Antibody Fv variants against a Roseobacteraceae phage head-tail joining protein

The antibody Fv covered a surface of the Roseobacteraceae phage head-tail joining protein formed mostly by loops and adjoining strands. Aspartate and glutamate were common there, interspersed with arginine and hydrophobic side chains. All structures and binding outcomes described here were computational predictions, and none was measured.

Target sequence: MGEALRHFPLENGLTDNSRDVIDLTAVLRVGNAEPSSVGGSTWNSRLAVDKAQAHVSHSAYPELEIKVGDKLRAVERPGEPWFEVLSINDRMQGRLIVELGEA

Starting Fv: VH: EVQLVQSGAEVKKPGSSVKVSCKASGYNFTDHRYSWVRQAPGQGLEWMGVINLKKDRTNYAQKFQGRVTITADESTSTAYMELSSLRSEDTAVYYCARHKPGRWSVFAYWGQGTLVTVSS VL: NFMLTQPHSVSESPGKTVTISCTRSSGSIKISYIQWYQQRPGSAPTTVIYEDDKRPSGVPDRFSGSIDSSSNSASLTISGLKTEDEADYYCQSADSPKGIWVFGGGTKLTVL

Computed backbone of the complex, before any changes:
């Protein structure tokens, strides 16, 4: 279960044409606006204001080259908000966990 | 300036194979993706497959899986598409296309096309 | 897989404006970018719009692209039609997880 995101690769704040703009589907959780009502999920309740987290199937997107400083756009949400990649965790077998800040 | 120059027209018998070449000019041949797209007479465009030279990967449309092979020769900056077990329905113009750098979904440059006629 | 549906043909007079639609059969039109290609008879396609609404260098600004989420479609709009615009036009998108590219069926534009 996920939503459409668009990845924009950057280098030093500028478009990085050596990597692709790629559409992807990922689970995106955005902090503190609406805590989970089901079971009091600690996952949702631990996200700070202006923070978000994307869960991407690593194997589904072999051409994705995501780095800190890149941008993601949540194209299905109202306002199509932008997020900056703050850190990437790839130790979750078959998943990338991407920590985001609202831009 | 990028130019894609394809090999000449071919006439083939059913059951044979054809290999069409696509020579790329310009810098950094291996940094790009090259797709093959065909067009039967009076019909629309149909994507066949892609080679990503930067990542050394290929992918094919399900319809052509098992019959199409896309390769490249870095020393000549040439991409190839081979289609086997030809049938009359494979009569078409075959185009190569280079994707736009950094824009995975976009075909930016097109070859002139190669007519392949399959007839007994 | 999804399909892209275009009208078979459209026509309009020189100097007028025409719009060619491209409707996505499943999933949101916003999931992936839409490209538009022009193909004159006997010629290879050329790109006239990429990434929904961008023009390559050399394409006149009378060509424009747009997305309409409510109809789940993309549109190519050509204003100030010229006889040289008479061609077949194809929309195209891609499916990132499957690694495939999809063309619409094509639209024959006649300028009368």
């Amino acid at each position: 279960m996920g939503e459409a995101l668009r990845h924009f690769p950057l280098e030093n704040g500028l478009t990085d044409n050596s990597r692709d703009v790629i559409d992807l589907t990922a689970v995106l959780r955005v902090g503190n606006a609406e805590p989970s009502s089901v079971g009091g999920s600690t996952w949702n309740s631990r996200l700070a204001v202006d923070k978000a987290q994307a869960h991407v199937s690593h194997s589904a997107y072999p051409e994705l080259e995501i780095k800190v400083g890149d941008k993601l756009r949540a194209v299905e949400r109202p306002g199509e908000p932008w997020f900056e990649v703050l850190s990437i965790n790839d130790r979750m077998q078959g998943r990338l966990i991407v920590e985001l800040g609202e831009a | 300036e990028v130019q894609l120059v394809q090999s000449g027209a071919e006439v083939k018998k059913p059951g044979s194979s054809v290999k069409v070449s696509c020579k790329a000019s310009g810098y950094n041949f291996t940094d790009h993706r090259y797709s093959w797209v065909r067009q039967a007479p009076g019909q629309g465009l149909e994507w066949m497959g892609v080679i990503n030279l930067k990542k050394d990967r290929t992918n094919y449309a399900q319809k052509f899986q098992g019959r199409v092979t896309i390769t490249a020769d870095e020393s000549t900056s040439t991409a190839y598409m081979e289609l086997s077990s030809l049938r009359s329905e494979d009569t078409a113009v075959y185009y190569c296309a280079r994707h736009k750098p950094g824009r995975w979904s976009v075909f930016a440059y097109w070859g002139q096309g190669t007519l392949v006629t399959v007839s007994s | 897989n999804f399909m892209l549906t275009q009208p078979h043909s459209v026509s309009e007079s020189p100097g007028k404006t025409v719009t060619i639609s491209c409707t996505r059969s499943s999933g949101s039109i916003k999931i992936s970018y839409i490209q538009w290609y022009q193909q004159r008879p006997g010629s290879a396609p050329t790109t006239v719009i990429y990434e929904d609404d961008k023009r390559p260098s050399g394409v006149p600004d009378r060509f424009s692209g747009s997305i309409d989420s409510s109809s789940n479609s993309a549109s190519l709009t050509i204003s100030g039609l010229k006889t040289e615009d008479e061609a077949d036009y194809y929309c195209q998108s891609a499916d990132s997880p499957k690694g495939i590219w999809v063309f619409g069926g094509g639209t024959k534009l006649t300028v009368l």

Residues were numbered sequentially along each chain, not by an antibody convention. Each step mutated the baseline, meaning the best design up to that point.

Step 1 combined heavy-chain R57->W with light-chain S32->N. The arginine had rested against target P62, and the serine had grazed target R6 and D23. Predicted affinity decreased sharply, and the starting design remained the baseline. The variant could not be placed reliably on the target, so contacts offered no explanation.

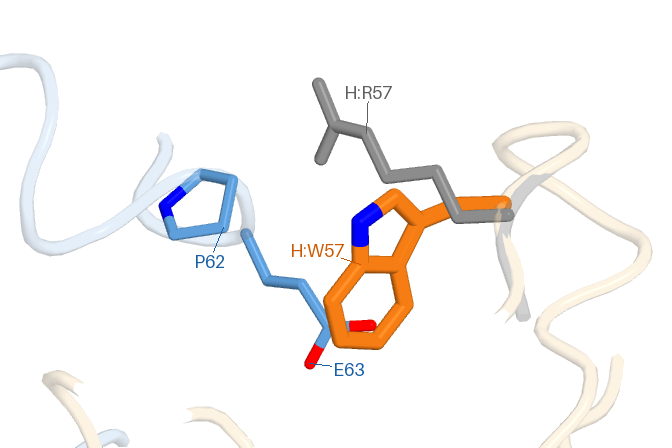
Heavy-chain R57->W is shown near target P62 and E63, with the old side chain gray, the new one orange and target residues blue. Throughout, dashed lines are the polar contacts of just the one model drawn; a bond that most other predictions lack is treated as absent in the text.

Step 2 introduced light-chain G99->L in CDR-L3, where the glycine had made no consistent target contact. Predicted binding was greatly improved, and the variant became the baseline. The leucine packed against target E63, while heavy-chain W104 exchanged its hydrogen bond to that glutamate for one to the backbone of target V21. The added side chain probably filled space that glycine had left empty, since even a glutamate offers methylene groups for nonpolar packing.

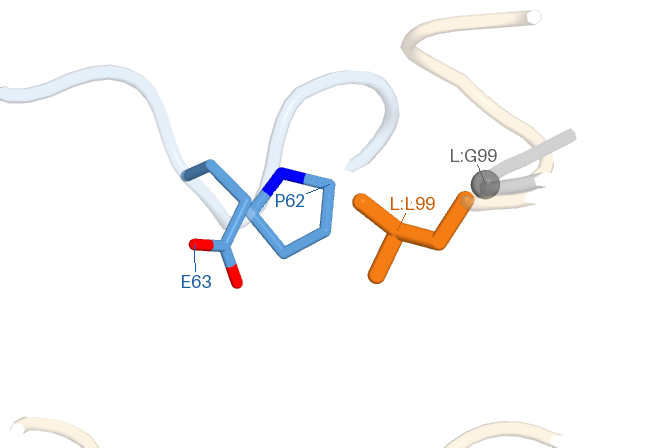
Light-chain G99->L is shown with target P62 and E63.

Step 3 paired heavy-chain R33->E with light-chain P97->V. The arginine had formed salt bridges with target D20 and E63, and the proline had lain against target Y61. A large decrease in predicted affinity followed, and neither mutation was kept. No dependable model of the complex emerged. Repulsion between the new glutamate and the two target acids was a plausible cause, although the valine's effect could not be separated from it.

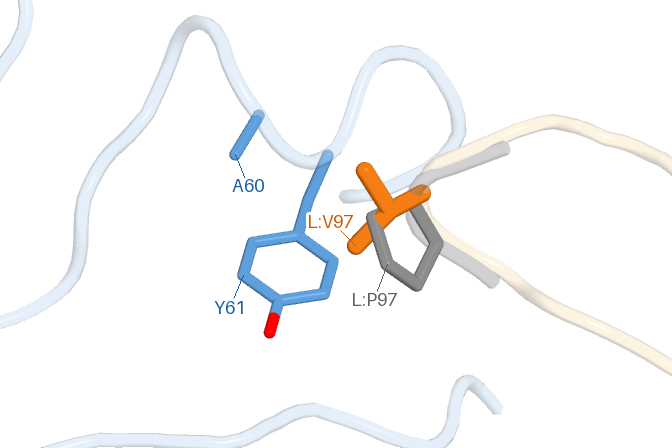
Light-chain P97->V is shown with target A60 and Y61.

Step 4 changed neighboring CDR-L1 residues through light-chain I31->F and S32->T. These had contacted target A4 and D23, respectively. Predicted binding was much reduced, and the baseline stood. Both contacts persisted, and the phenylalanine also reached target E76, so the contacts did not account for the loss. The loop may have accommodated the extra bulk poorly.

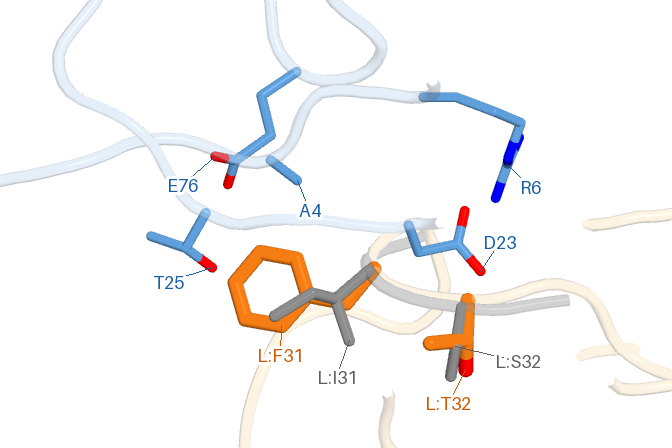
Light-chain I31->F and S32->T are shown with target A4, R6, D23, T25 and E76.

Step 5 comprised heavy-chain R33->Y and light-chain K30->M. The arginine had bridged target D20 and E63. The lysine had formed a salt bridge with target E80, packed against V75 and hydrogen-bonded to its backbone, and bonded through its own backbone to target R6. Predicted affinity decreased steeply, and the pair was discarded. The binding geometry was too uncertain to interpret, but each mutation removed a positive charge paired with a target acid, which probably weakened electrostatic attraction.

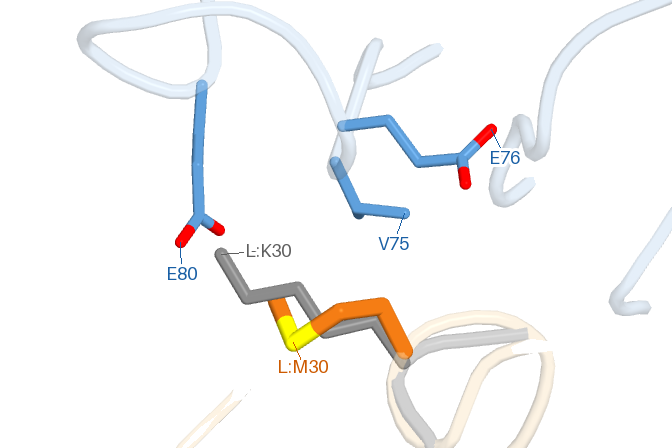
Light-chain K30->M is shown with target V75, E76 and E80.

In step 6, light-chain P97->V and L99->K replaced residues that had packed against target Y61 and E63, respectively. Predicted binding was strongly reduced, leaving the baseline as it was. The valine still touched target Y61, and the lysine formed a salt bridge with E63. Heavy-chain R103 lost its backbone hydrogen bond to target D20, and light-chain S96 lost contact with target Y61. The salt bridge may not have repaid the cost of stripping water from lysine, though the valine, also present in step 3, could have been responsible.

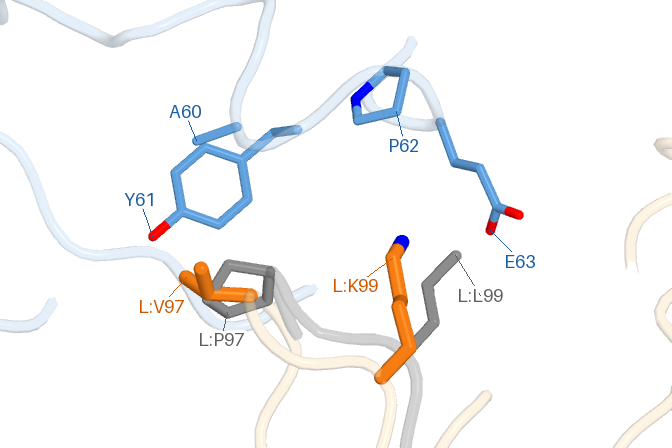
Light-chain P97->V and L99->K are shown with target A60, Y61, P62 and E63.

Step 7 joined heavy-chain W104->P to light-chain L99->I. The tryptophan, in CDR-H3, had packed against target D20 and I22, with hydrogen bonds from its backbone to D20 and from its side chain to the V21 backbone. The leucine had contacted target E63. Predicted affinity increased, and both mutations entered the baseline. The proline retained only the packing against target D20, and the isoleucine just brushed P62 and E63. Heavy-chain R57 gained contact with target E63, while heavy-chain R103 lost its backbone bond to target D20. These sparser contacts did not explain the gain, although proline may have stiffened the loop in a favorable shape.

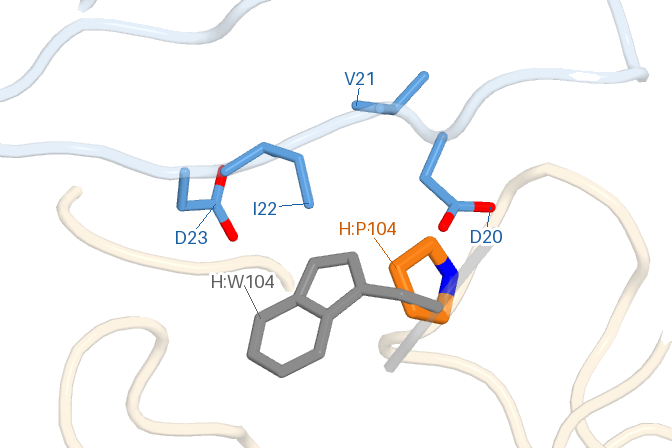
Heavy-chain W104->P is shown with target D20, V21, I22 and D23.

Step 8 introduced heavy-chain G102->E and light-chain S96->A. The glycine had shared a backbone-to-backbone hydrogen bond with target V21. The serine had touched target D23 and Y61 and hydrogen-bonded to the D23 backbone. The variant was set aside after a large decrease in predicted affinity. The glutamate kept the backbone bond and reached target N17 and R19, whereas the alanine contacted only Y61. Light-chain S32 gained a hydrogen bond to target D23, but heavy-chain K55 and R57 stopped packing against target E65 and E63. Added bulk or negative charge in CDR-H3 may have shifted the heavy chain unfavorably.

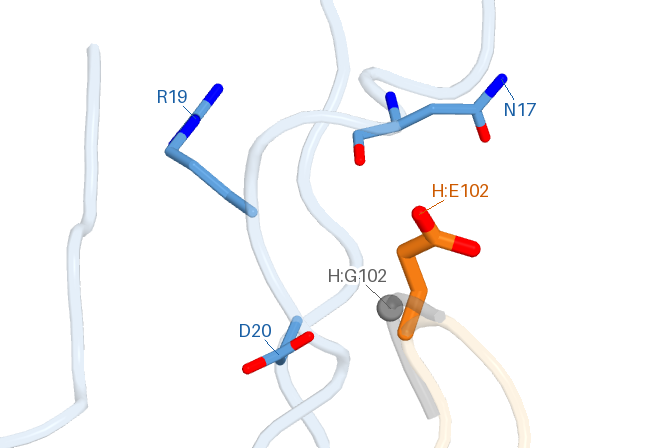
Heavy-chain G102->E is shown with target N17, R19 and D20.

Step 9 combined heavy-chain G102->L with light-chain K30->W, replacing the glycine bonded to target V21 and the lysine that engaged target R6, V75 and E80. Predicted binding was severely reduced, and the baseline was retained. The leucine preserved the backbone bond and touched target N17 and D20. The tryptophan lay against target V75 and E76 but lacked the E80 salt bridge and the V75 hydrogen bond. Light-chain S32 and Y33 gained bonds to target D23, while heavy-chain K55 and R57 lost the same packing as in step 8. Crowding in place of glycine, loss of the lysine's charge, or both could have caused the decline.

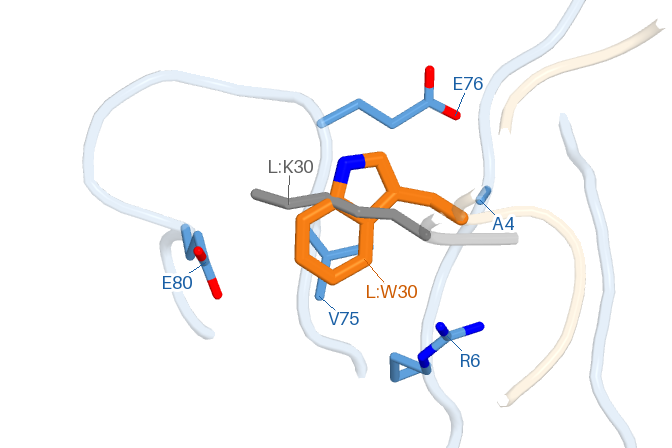
Light-chain K30->W is shown with target A4, R6, V75, E76 and E80.

Step 10 altered CDR-L3 through light-chain A94->Y and P97->Q. The alanine had had no persistent target contact, and the proline had rested on target Y61. Predicted binding was improved, making this variant the baseline. The glutamine packed against target A60 and Y61 and hydrogen-bonded to Y61, while the new tyrosine only skimmed E63. Light-chain I99 settled against target E63, and heavy-chain R57 traded its packing there for a bond to the target P62 backbone. Heavy-chain K55 lost packing against target E65, and light-chain K30 lost its backbone bond to target R6. Broader coverage around target Y61 may have helped, but neither mutation was tested alone.

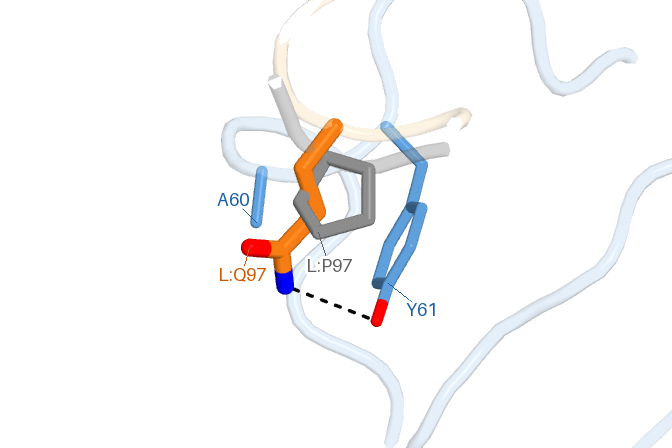
Light-chain P97->Q is shown with target A60 and Y61.

Step 11 comprised heavy-chain H32->R and P104->I. The histidine had made no lasting target contact, and the proline had touched target D20. Predicted binding was essentially unchanged, so neither mutation was adopted. The arginine likewise found no steady partner, while the isoleucine contacted target D20 and E63. CDR-H3 gained backbone hydrogen bonds to target N17 and D20, but heavy-chain N52 and R57 lost their bonds to target E63 and P62. Gains and losses may have cancelled.

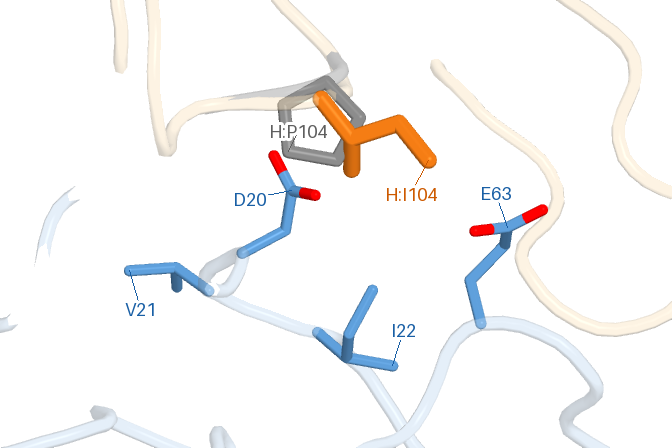
Heavy-chain P104->I is shown with target D20, V21, I22 and E63.

In step 12, light-chain Q97->E replaced the glutamine that had contacted target A60 and Y61 and hydrogen-bonded to the latter. Predicted affinity stayed about level, and the baseline kept glutamine. The similarly shaped glutamate preserved the packing without the hydrogen bond, suggesting that this bond contributed little and that a negative charge was tolerated here.

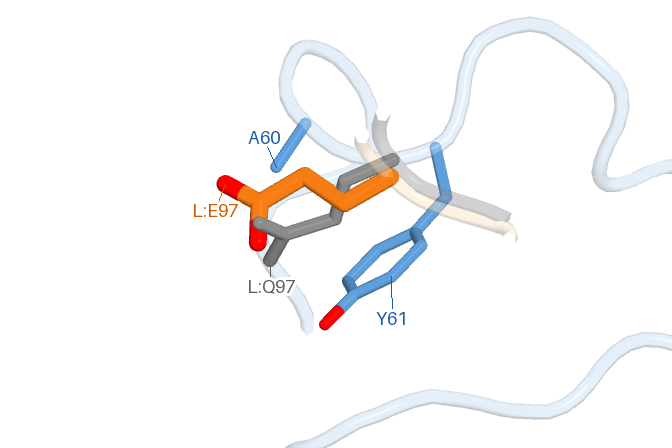
Light-chain Q97->E is shown with target A60 and Y61.

Step 13 paired light-chain Y33->F and S96->P. The tyrosine had leaned on target R6, and the serine had hydrogen-bonded to the target D23 backbone. There was little change in predicted binding, and the baseline stood. The phenylalanine kept the R6 contact and made a backbone hydrogen bond to target D23. The proline packed against target I22, D23 and Y61, and heavy-chain R57 gained a salt bridge with target E63. These additions plausibly offset the loss of the serine's bond.

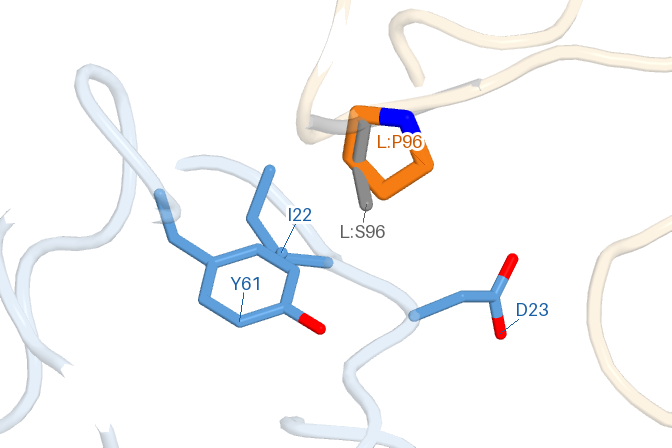
Light-chain S96->P is shown with target I22, D23 and Y61.

Step 14 introduced heavy-chain P104->E and light-chain Y94->G. The proline had packed against target D20, and the tyrosine had lightly touched target E63. Predicted affinity decreased greatly, and both mutations were dropped. The glutamate contacted target D20 and I22 but placed its charge close to E63. The glycine made no stable contact, and light-chain Q97 lost its bond to target Y61. Charge repulsion was a likely contributor, perhaps compounded by greater flexibility in both loops.

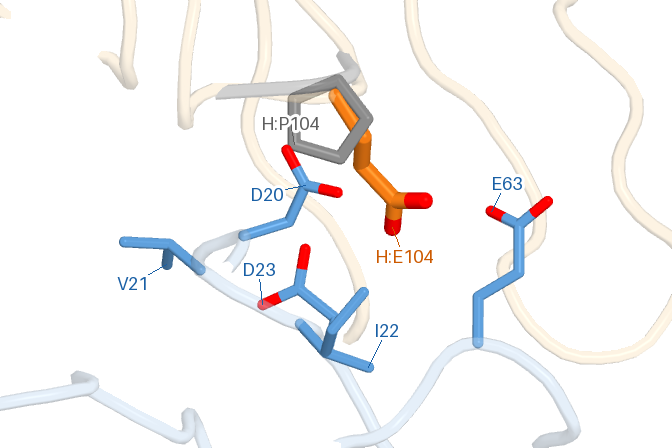
Heavy-chain P104->E is shown with target D20, V21, I22, D23 and E63.

Step 15 applied light-chain Q97->Y to the glutamine lying against target A60 and Y61. Predicted binding was about the same, and the mutation was not carried forward. The tyrosine covered both residues without the hydrogen bond to Y61, again suggesting that packing mattered more here than a particular polar group.

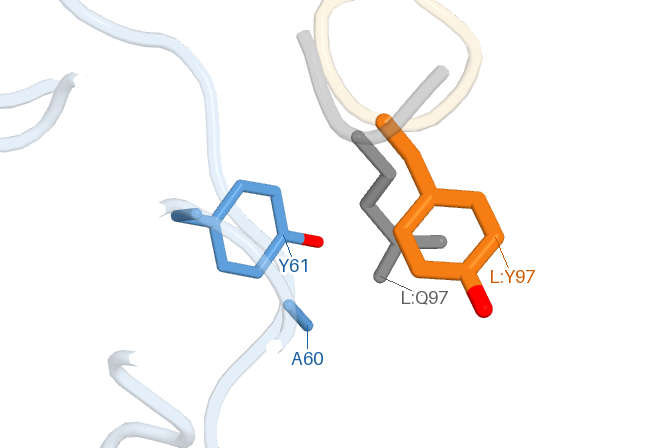
Light-chain Q97->Y is shown with target A60 and Y61.

The best design overall was the step 10 variant, whose predicted affinity was far higher than that of the start and whose interface was modelled with confidence. It differed from the start by heavy-chain W104->P and light-chain A94->Y, P97->Q and G99->I.

Final Fv: VH: EVQLVQSGAEVKKPGSSVKVSCKASGYNFTDHRYSWVRQAPGQGLEWMGVINLKKDRTNYAQKFQGRVTITADESTSTAYMELSSLRSEDTAVYYCARHKPGRPSVFAYWGQGTLVTVSS VL: NFMLTQPHSVSESPGKTVTISCTRSSGSIKISYIQWYQQRPGSAPTTVIYEDDKRPSGVPDRFSGSIDSSSNSASLTISGLKTEDEADYYCQSYDSQKIIWVFGGGTKLTVL

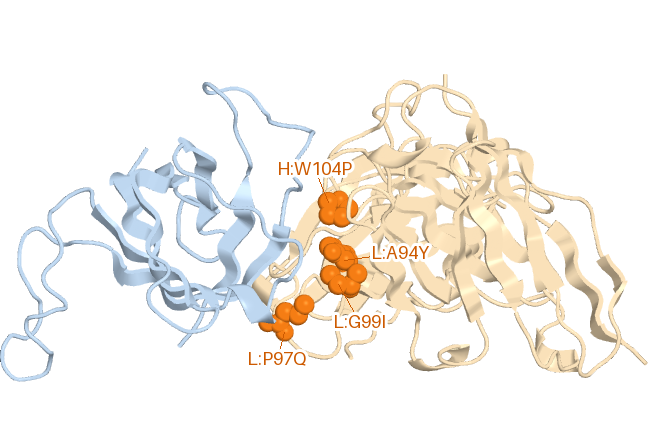
The whole final complex is shown with the target pale blue, the binder pale orange and side chains that differ from the start as orange spheres.

Overall, the predictions favored positive side chains at specific acidic sites: heavy-chain R33 against target D20 and E63, and light-chain K30 against target E80. Heavy-chain K55, which was never varied, paired with target E65. In CDR-H3, they favored glycine at heavy-chain 102, beside the target V21 backbone, and proline or isoleucine at heavy-chain 104, against target D20. An aliphatic side chain at light-chain 99, next to target E63, had the most direct support. With tyrosine at light-chain 94, glutamine, glutamate and tyrosine served about equally at light-chain 97 in covering target A60 and Y61.

The predictions disfavored removing the charge of heavy-chain R33 or light-chain K30, enlarging heavy-chain G102, or placing an acid at heavy-chain 104. They also disfavored variants with tryptophan at heavy-chain 57, larger residues at light-chain 31 and 32, valine at light-chain 97 or lysine at light-chain 99. Each of these cautions rested on paired mutations, so the individual contributions remained uncertain.